The binding site on dehydrogenase/reductase SDR family member 6 posed a problem of mixed chemistry. Hydrophobic side chains and glycine-rich loops lay among acidic and basic residues, so a binder had to cover nonpolar surface while accommodating charges and exposed backbone.

Target sequence: MGKLDGKIALITGGSEGIGFATAQRFLAEGATHLFITGRRKEVVDEAVTKLGGKNVTAIQGDTSNLDDLDKLYSLIRKEQGRLDILFANAGGGTFAQLGSITEKHFDDTFNVNVKGVLFTVQKALPIFTDGGSIILNGSTVSVKGVPDMSVYCATKAAIRSFARCWAVDLKERKIRVNTLSPGAIDTPAFRSLGCTEEEKKAFIATTVMNRIGEPDEIAKAVVFLASDDSSYVTAIELFVDGGRSQI

Starting nanobody (VHH) sequence: QVQLQESGGGLVAAGGSLRLSCAASGNTFSDYNMGWYRQAPGKERELVASIPSDDATYYADSVKGRFTISRDNAKNTVYLAMASLKPEDTAVYYCAASDRFDLDPYGPKLFPYQYWGQGTQVTVSS

A model of the two together, with the target as the first chain:
């Protein structure tokens, strides 16, 4: 029936943007239960309400905090006993010019995008189902040089390396591990950019499709990687970016 | 919700200095990414400098080495120290802030700023 019938899933950073759209799509595809996390309690609670409040559990937490991750997995174990799908989507970044990068900038960025992802996956393994699917949220900047973002770009390159290594490390458990790398997506963050309309148009014109994507267009790609439709797909980086990174 | 109030603008001779201040209302100032923009007559608004919550700084090429952005989290204030001012620096200067980290950024001009001040005029005379 649905592509995720009978599956128990976790989406980190699932309360808004791409994470929320993926949560909506997972439930629409028949996921038995969905766990979502987010750092802001009111936003996470509102997300559960918008998802219908049924078959969804929200937990407020920061994926860069190992104690928060322990609490998360204790709850998943208690409520469902297993996890079939993990979408490690939580992340973020800021700008820093080379020459002005601070230790705090480095630590904050790596703690969320690299350490947080590592321990999100590692701490899931004791309850993760053999034959399950892990999807890591990358970015188009894993393969493109971007001014004033070198730390953030490095973290996204690390993510694609994790997928390759962990597909090998988890082969005996038949767990697939893939990276999904979104381009520009119509989210509240994109709509609030401080640039001019001309700058937005110039950026959008760098895509082959000459538009930004919708959150559900990413969500559908996550469902593909999460479901048996991708049973022979592992260790890849799937770009969902309107063609921008391939040319 | 955050309100931003700039001050410190005015008239200054070329080669002179000014220090702009931006006071922020509301809680959690230390979590905000702060920036200064300017808009000269007949020009588009442009980013001058930014100082994210992690204190890594960015400067536009046109002001690098002459301007310094800093922040005082205890006073909920961000500063722009402007030295060696040129007539080309004449503009309305705006303070901007954001608490969003859910980004796929493509450069400093695409950084999402949610809150904006009313601006303060800086005029540099020859």

Every structure and outcome described here was computed, and none was measured. Residues were numbered sequentially along each chain, not by an antibody scheme. The starting design, which served as the first lead, engaged the target mainly through its CDR2 and CDR3 loops.

## Mutant 1: positions 112 and 113

With alanine in place of Pro112 and phenylalanine in place of Tyr113, the nanobody ranked far worse than the current lead. In CDR3, Pro112 had rested against target Ala189 and Leu193, while Tyr113 made a backbone hydrogen bond with target Ser192. No reliable binding arrangement emerged, and neither replacement could be blamed alone.

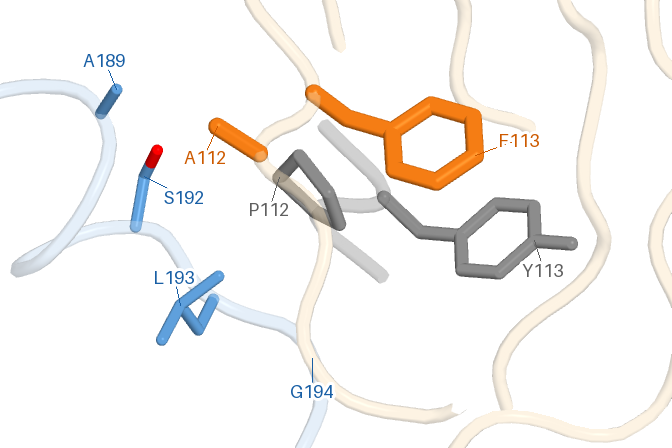
Alanine in place of Pro112 and phenylalanine in place of Tyr113 near target Ala189, Ser192 and Leu193, with old side chains gray, new ones orange and target residues blue. Dashes in these pictures mark polar contacts in a single prediction; a bond that most other predictions lack is treated as absent in the text.

## Mutant 2: position 107

Arginine in place of Gly107 made binding much less likely, by the model. This CDR3 glycine had only grazed target Phe95 and Met149, and the mutant could not be placed with confidence. A long, charged side chain may have fitted poorly in these nonpolar surroundings.

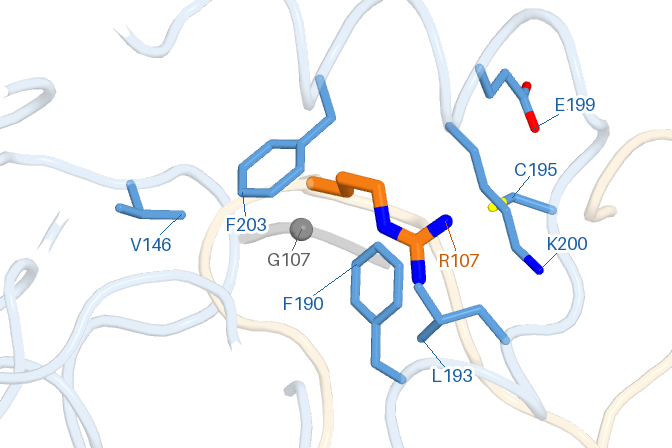
Arginine in place of Gly107, laid onto the earlier pose, near target Leu193, Cys195 and Phe203.

## Mutant 3: position 52

Leucine in place of Pro52 was computed to be highly unfavorable. The CDR2 proline had lain against target Thr94, whereas the mutant's position on the target was uncertain. The contacts did not explain why.

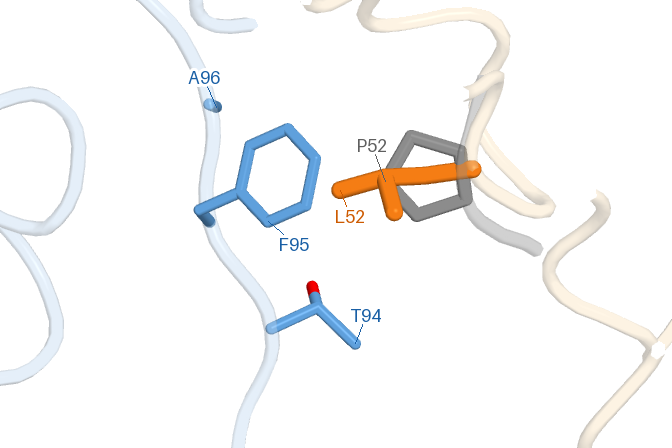
Leucine in place of Pro52 beside target Thr94, Phe95 and Ala96.

## Mutant 4: position 106

Histidine in place of Tyr106 scored far below the current lead. The CDR3 tyrosine had packed against target Ala184 and Phe203, and no dependable complex was predicted without it. The smaller, more polar ring probably suited this hydrophobic patch less well.

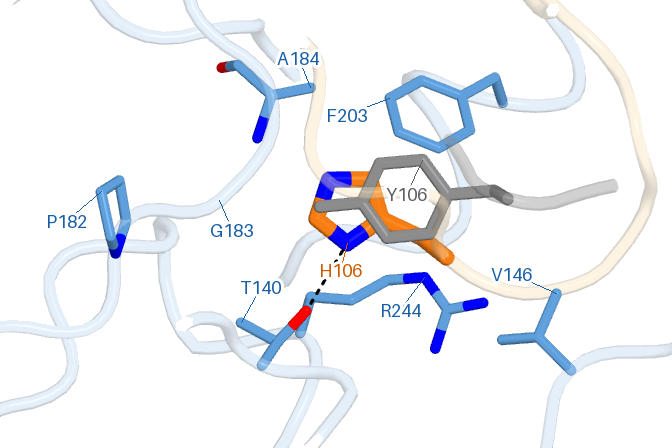
Histidine in place of Tyr106 near target Ala184 and Phe203.

## Mutant 5: position 104

Glutamate in place of Asp104 was expected to help, and it was carried forward. The CDR3 aspartate had scarcely reached target Tyr152, but glutamate formed hydrogen bonds with both Tyr152 and Ser139. Its extra methylene apparently brought the same charge within reach of these hydroxyl groups.

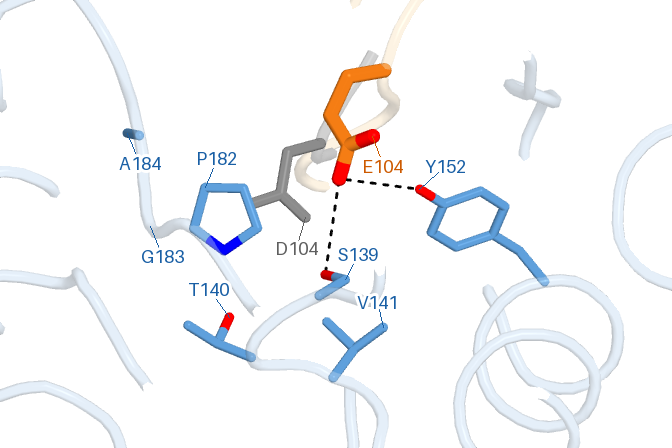
Glutamate in place of Asp104 near target Ser139 and Tyr152.

## Mutant 6: positions 50 and 107

Methionine in place of Ser50, with leucine in place of Gly107, ranked worse. Methionine kept the CDR2 serine's contact with target Phe95, while leucine only brushed Phe95, Cys195 and Glu199. Some packing appeared elsewhere, but binder Glu104 lost its hydrogen bond to target Ser139, and binder Leu103 its backbone bond to target Gly93. The added bulk may have nudged CDR3 out of position.

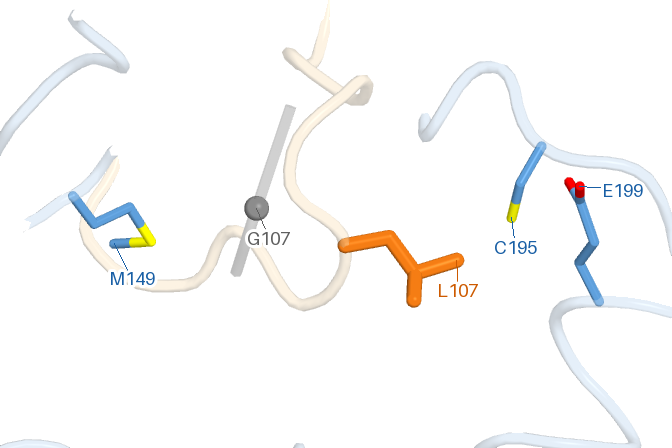
Leucine in place of Gly107 near target Met149, Cys195 and Glu199.

## Mutant 7: positions 52 and 105

Isoleucine in place of Pro52, together with valine in place of Pro105, scored far below the current lead. Isoleucine reached target Phe95 as well as Thr94. In CDR3, valine retained target Gly93, Met149 and Tyr152 but lost Thr94. Binder Asp54 also lost its hydrogen bonds to target Thr102 and His105, suggesting that CDR2 sat less well in this background.

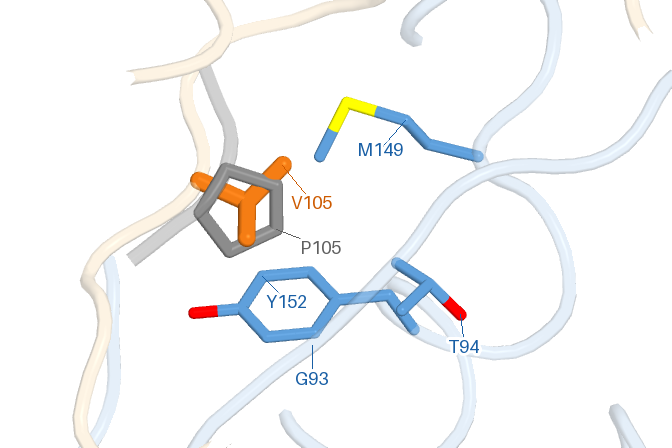
Valine in place of Pro105 near target Gly93, Thr94, Met149 and Tyr152.

## Mutant 8: positions 54 and 110

A mutant with threonine in place of Asp54 and methionine in place of Leu110 was more likely to bind, by the model, and became the current lead. In CDR2, threonine gave up hydrogen bonds to target Thr94 and His105 but removed a negative charge close to target Asp108. In CDR3, methionine covered target Leu193, Cys195 and Phe203, as leucine had. Relief of repulsion was a plausible cause, although the replacements were not tested separately.

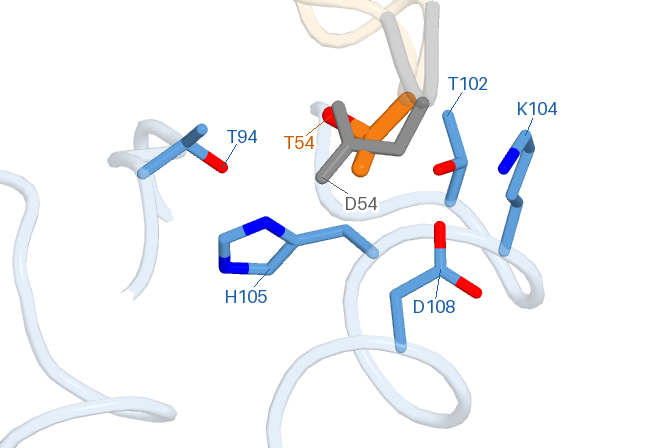
Threonine in place of Asp54 near target Thr102, His105 and Asp108.

## Mutant 9: positions 53 and 111

The pairing of isoleucine in place of Ser53 and isoleucine in place of Phe111 was expected to hurt considerably. CDR2 position 53 remained in marginal contact with target Lys104. CDR3 position 111 kept target Phe95 and its backbone bond to Gly194, but no longer reached Thr94. Losing the broad aromatic ring may have loosened the fit, though its share was not isolated.

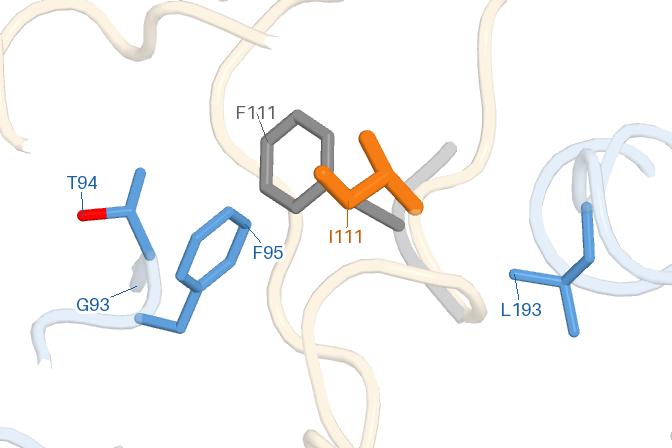
Isoleucine in place of Phe111 near target Thr94 and Phe95.

## Mutant 10: positions 50, 109 and 112

Leucine in place of Ser50, proline in place of Lys109 and threonine in place of Pro112 together ranked far worse. Ser50 had met target Phe95, Lys109 had lightly touched Glu199, and Pro112 had lain against Ala189, Ser192 and Leu193. The model found no convincing complex, possibly because adding one proline and removing another reshaped CDR3.

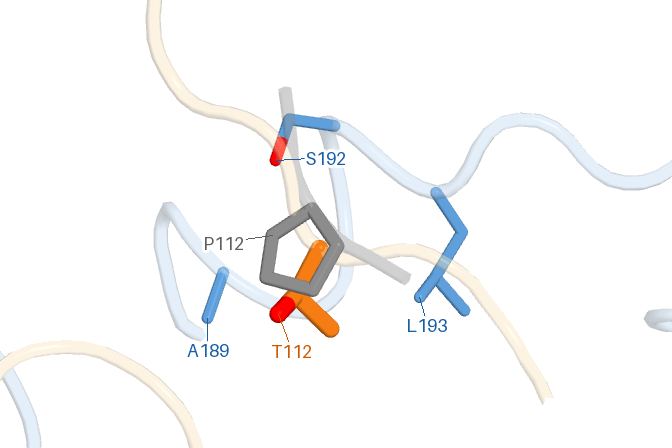
Threonine in place of Pro112 near target Ala189, Ser192 and Leu193.

## Mutant 11: positions 50, 112 and 113

Aspartate in place of Ser50, phenylalanine in place of Pro112 and isoleucine in place of Tyr113 were jointly computed to be very unfavorable. The original residues had contacted target Phe95 and the stretch from Ala189 to Leu193, and the mutant had no trustworthy placement. A charge beside Phe95 or the loss of the compact proline could have contributed.

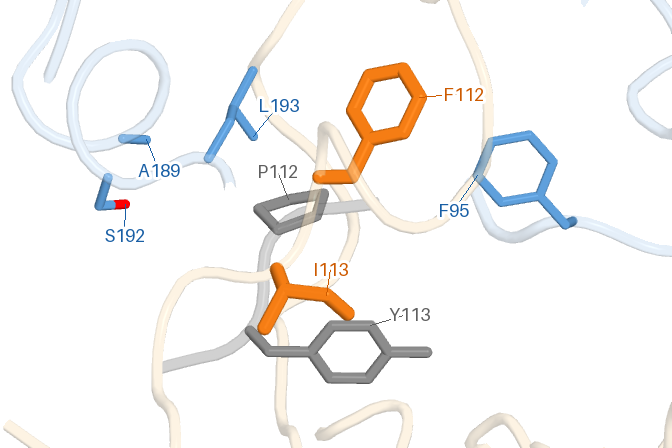
Phenylalanine in place of Pro112 and isoleucine in place of Tyr113 near target Ala189, Ser192 and Leu193.

## Mutant 12: positions 52, 101 and 105

With isoleucine in place of Pro52, tyrosine in place of Phe101 and valine in place of Pro105, the nanobody scored above the current lead and succeeded it. CDR3 residue 101 moved from target Val112 to Arg39 and Ala90, a partly polar setting that may suit tyrosine. Isoleucine held target Thr94 and Phe95, valine kept only Gly93 and Met149, and binder Thr54 gained a hydrogen bond to target His105.

The same isoleucine and valine had fared badly in mutant 7. Their effect thus seemed to depend on Tyr101, on the inherited Thr54 and Met110, or on a combination.

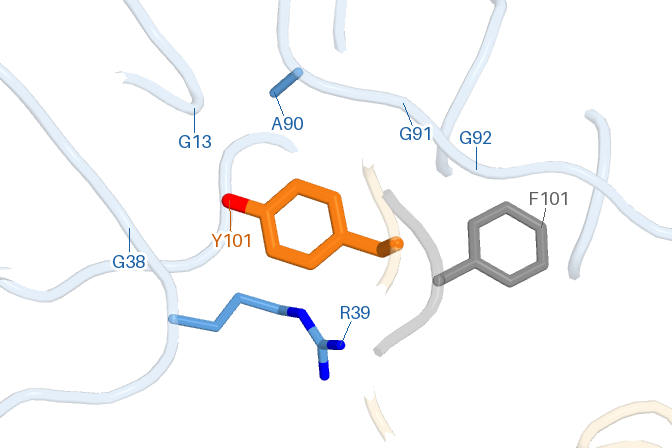
Tyrosine in place of Phe101, with the old binder laid onto the new pose, near target Arg39 and Ala90.

## Mutant 13: position 113

Tryptophan in place of Tyr113 ranked about level with the current lead and was not retained. The hydrogen bond to target Ser192 persisted. Because it ran between backbones, a larger ring presumably had little to add.

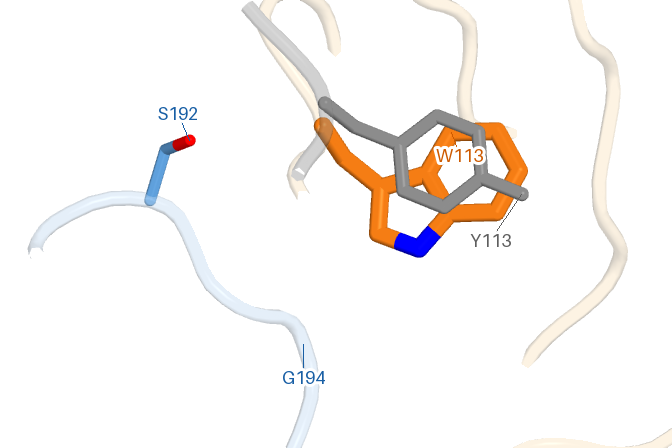
Tryptophan in place of Tyr113 near target Ser192 and Gly194.

## Mutant 14: positions 52, 105 and 112

Threonine in place of Ile52, aspartate in place of Val105 and alanine in place of Pro112 left the nanobody far less likely to bind, by the model. Positions 52 and 112 kept their partners. Aspartate left target Gly93 and Met149, gaining a hydrogen bond to Thr140 and a salt bridge with Arg244, while binder Asp102 lost its backbone bond to target Gly91. The new polar contacts may not have repaid the cost of burying a charge.

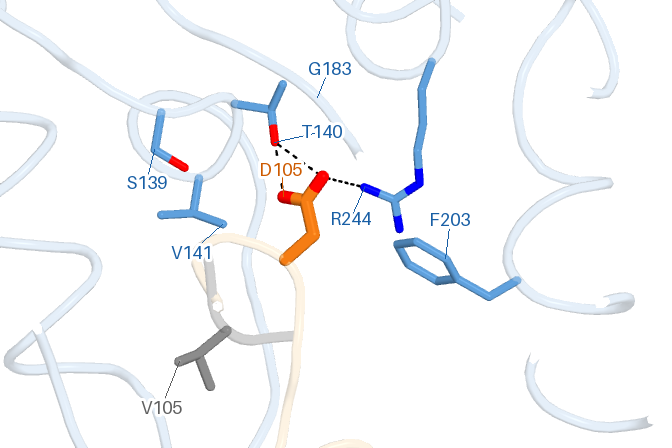
Aspartate in place of Val105, with the old binder laid onto the new pose, near target Thr140, Phe203 and Arg244.

## Mutant 15: positions 53, 100 and 105

Tyrosine in place of Ser53, lysine in place of Arg100 and tyrosine in place of Val105 scored far below the current lead. The binder shifted on the target. Tyr53 gained a hydrogen bond to target Asp108, and CDR3 Lys100 left Arg39 to pair with Asp108, close to the like charge of target Lys104. Tyr105 lay against target Phe95 and Met149, and binder Thr54 lost its hydrogen bond to target His105. The bulkier rings may have displaced the loops.

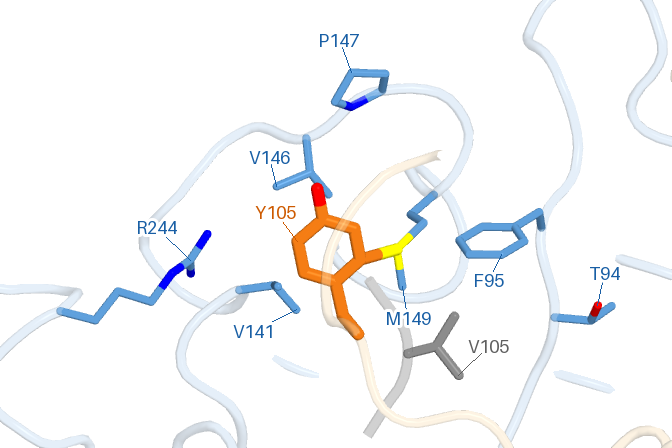
Tyrosine in place of Val105 near target Phe95 and Met149.

## The final design

Mutant 12 was the best design overall and ranked far better than the start, with a confidently predicted interface. It carried Ile52, Thr54, Tyr101, Glu104, Val105 and Met110.

Final sequence: QVQLQESGGGLVAAGGSLRLSCAASGNTFSDYNMGWYRQAPGKERELVASIISTDATYYADSVKGRFTISRDNAKNTVYLAMASLKPEDTAVYYCAASDRYDLEVYGPKMFPYQYWGQGTQVTVSS

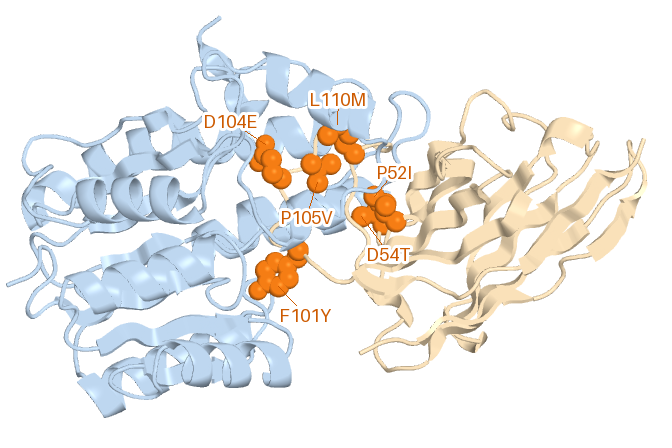
The final complex, with the target pale blue, the binder pale orange and side chains that differ from the start as orange spheres.

## What the target favored

The predictions favored a largely hydrophobic CDR3: tyrosine at 106 against target Ala184 and Phe203, methionine or leucine at 110 against Cys195 and Phe203, phenylalanine at 111 against Phe95, and proline at 112 against Ala189 and Leu193. Every mutant lacking that proline ranked far worse, although each carried other replacements. Binder positions 102, 111 and 113 made backbone bonds to target Gly91, Gly194 and Ser192, and either tyrosine or tryptophan served at 113.

Glutamate was favored over aspartate at 104, the only gain isolated to one replacement, though its hydrogen bonds were not evident in the final complex. Neutral threonine at 54, near target Asp108, was favored alongside Met110, and Ile52 and Val105 only in a design that also held Tyr101. Binder Asp31, Asp99 and Lys109 complemented target Arg39, Arg40 and Glu199.

The predictions argued against histidine at 106, leucine at 52 and arginine at 107. Less certainly, because they came in combinations, they disfavored leucine at 107, replacements of Ser50 or Ser53, and a charged or large aromatic side chain at 105.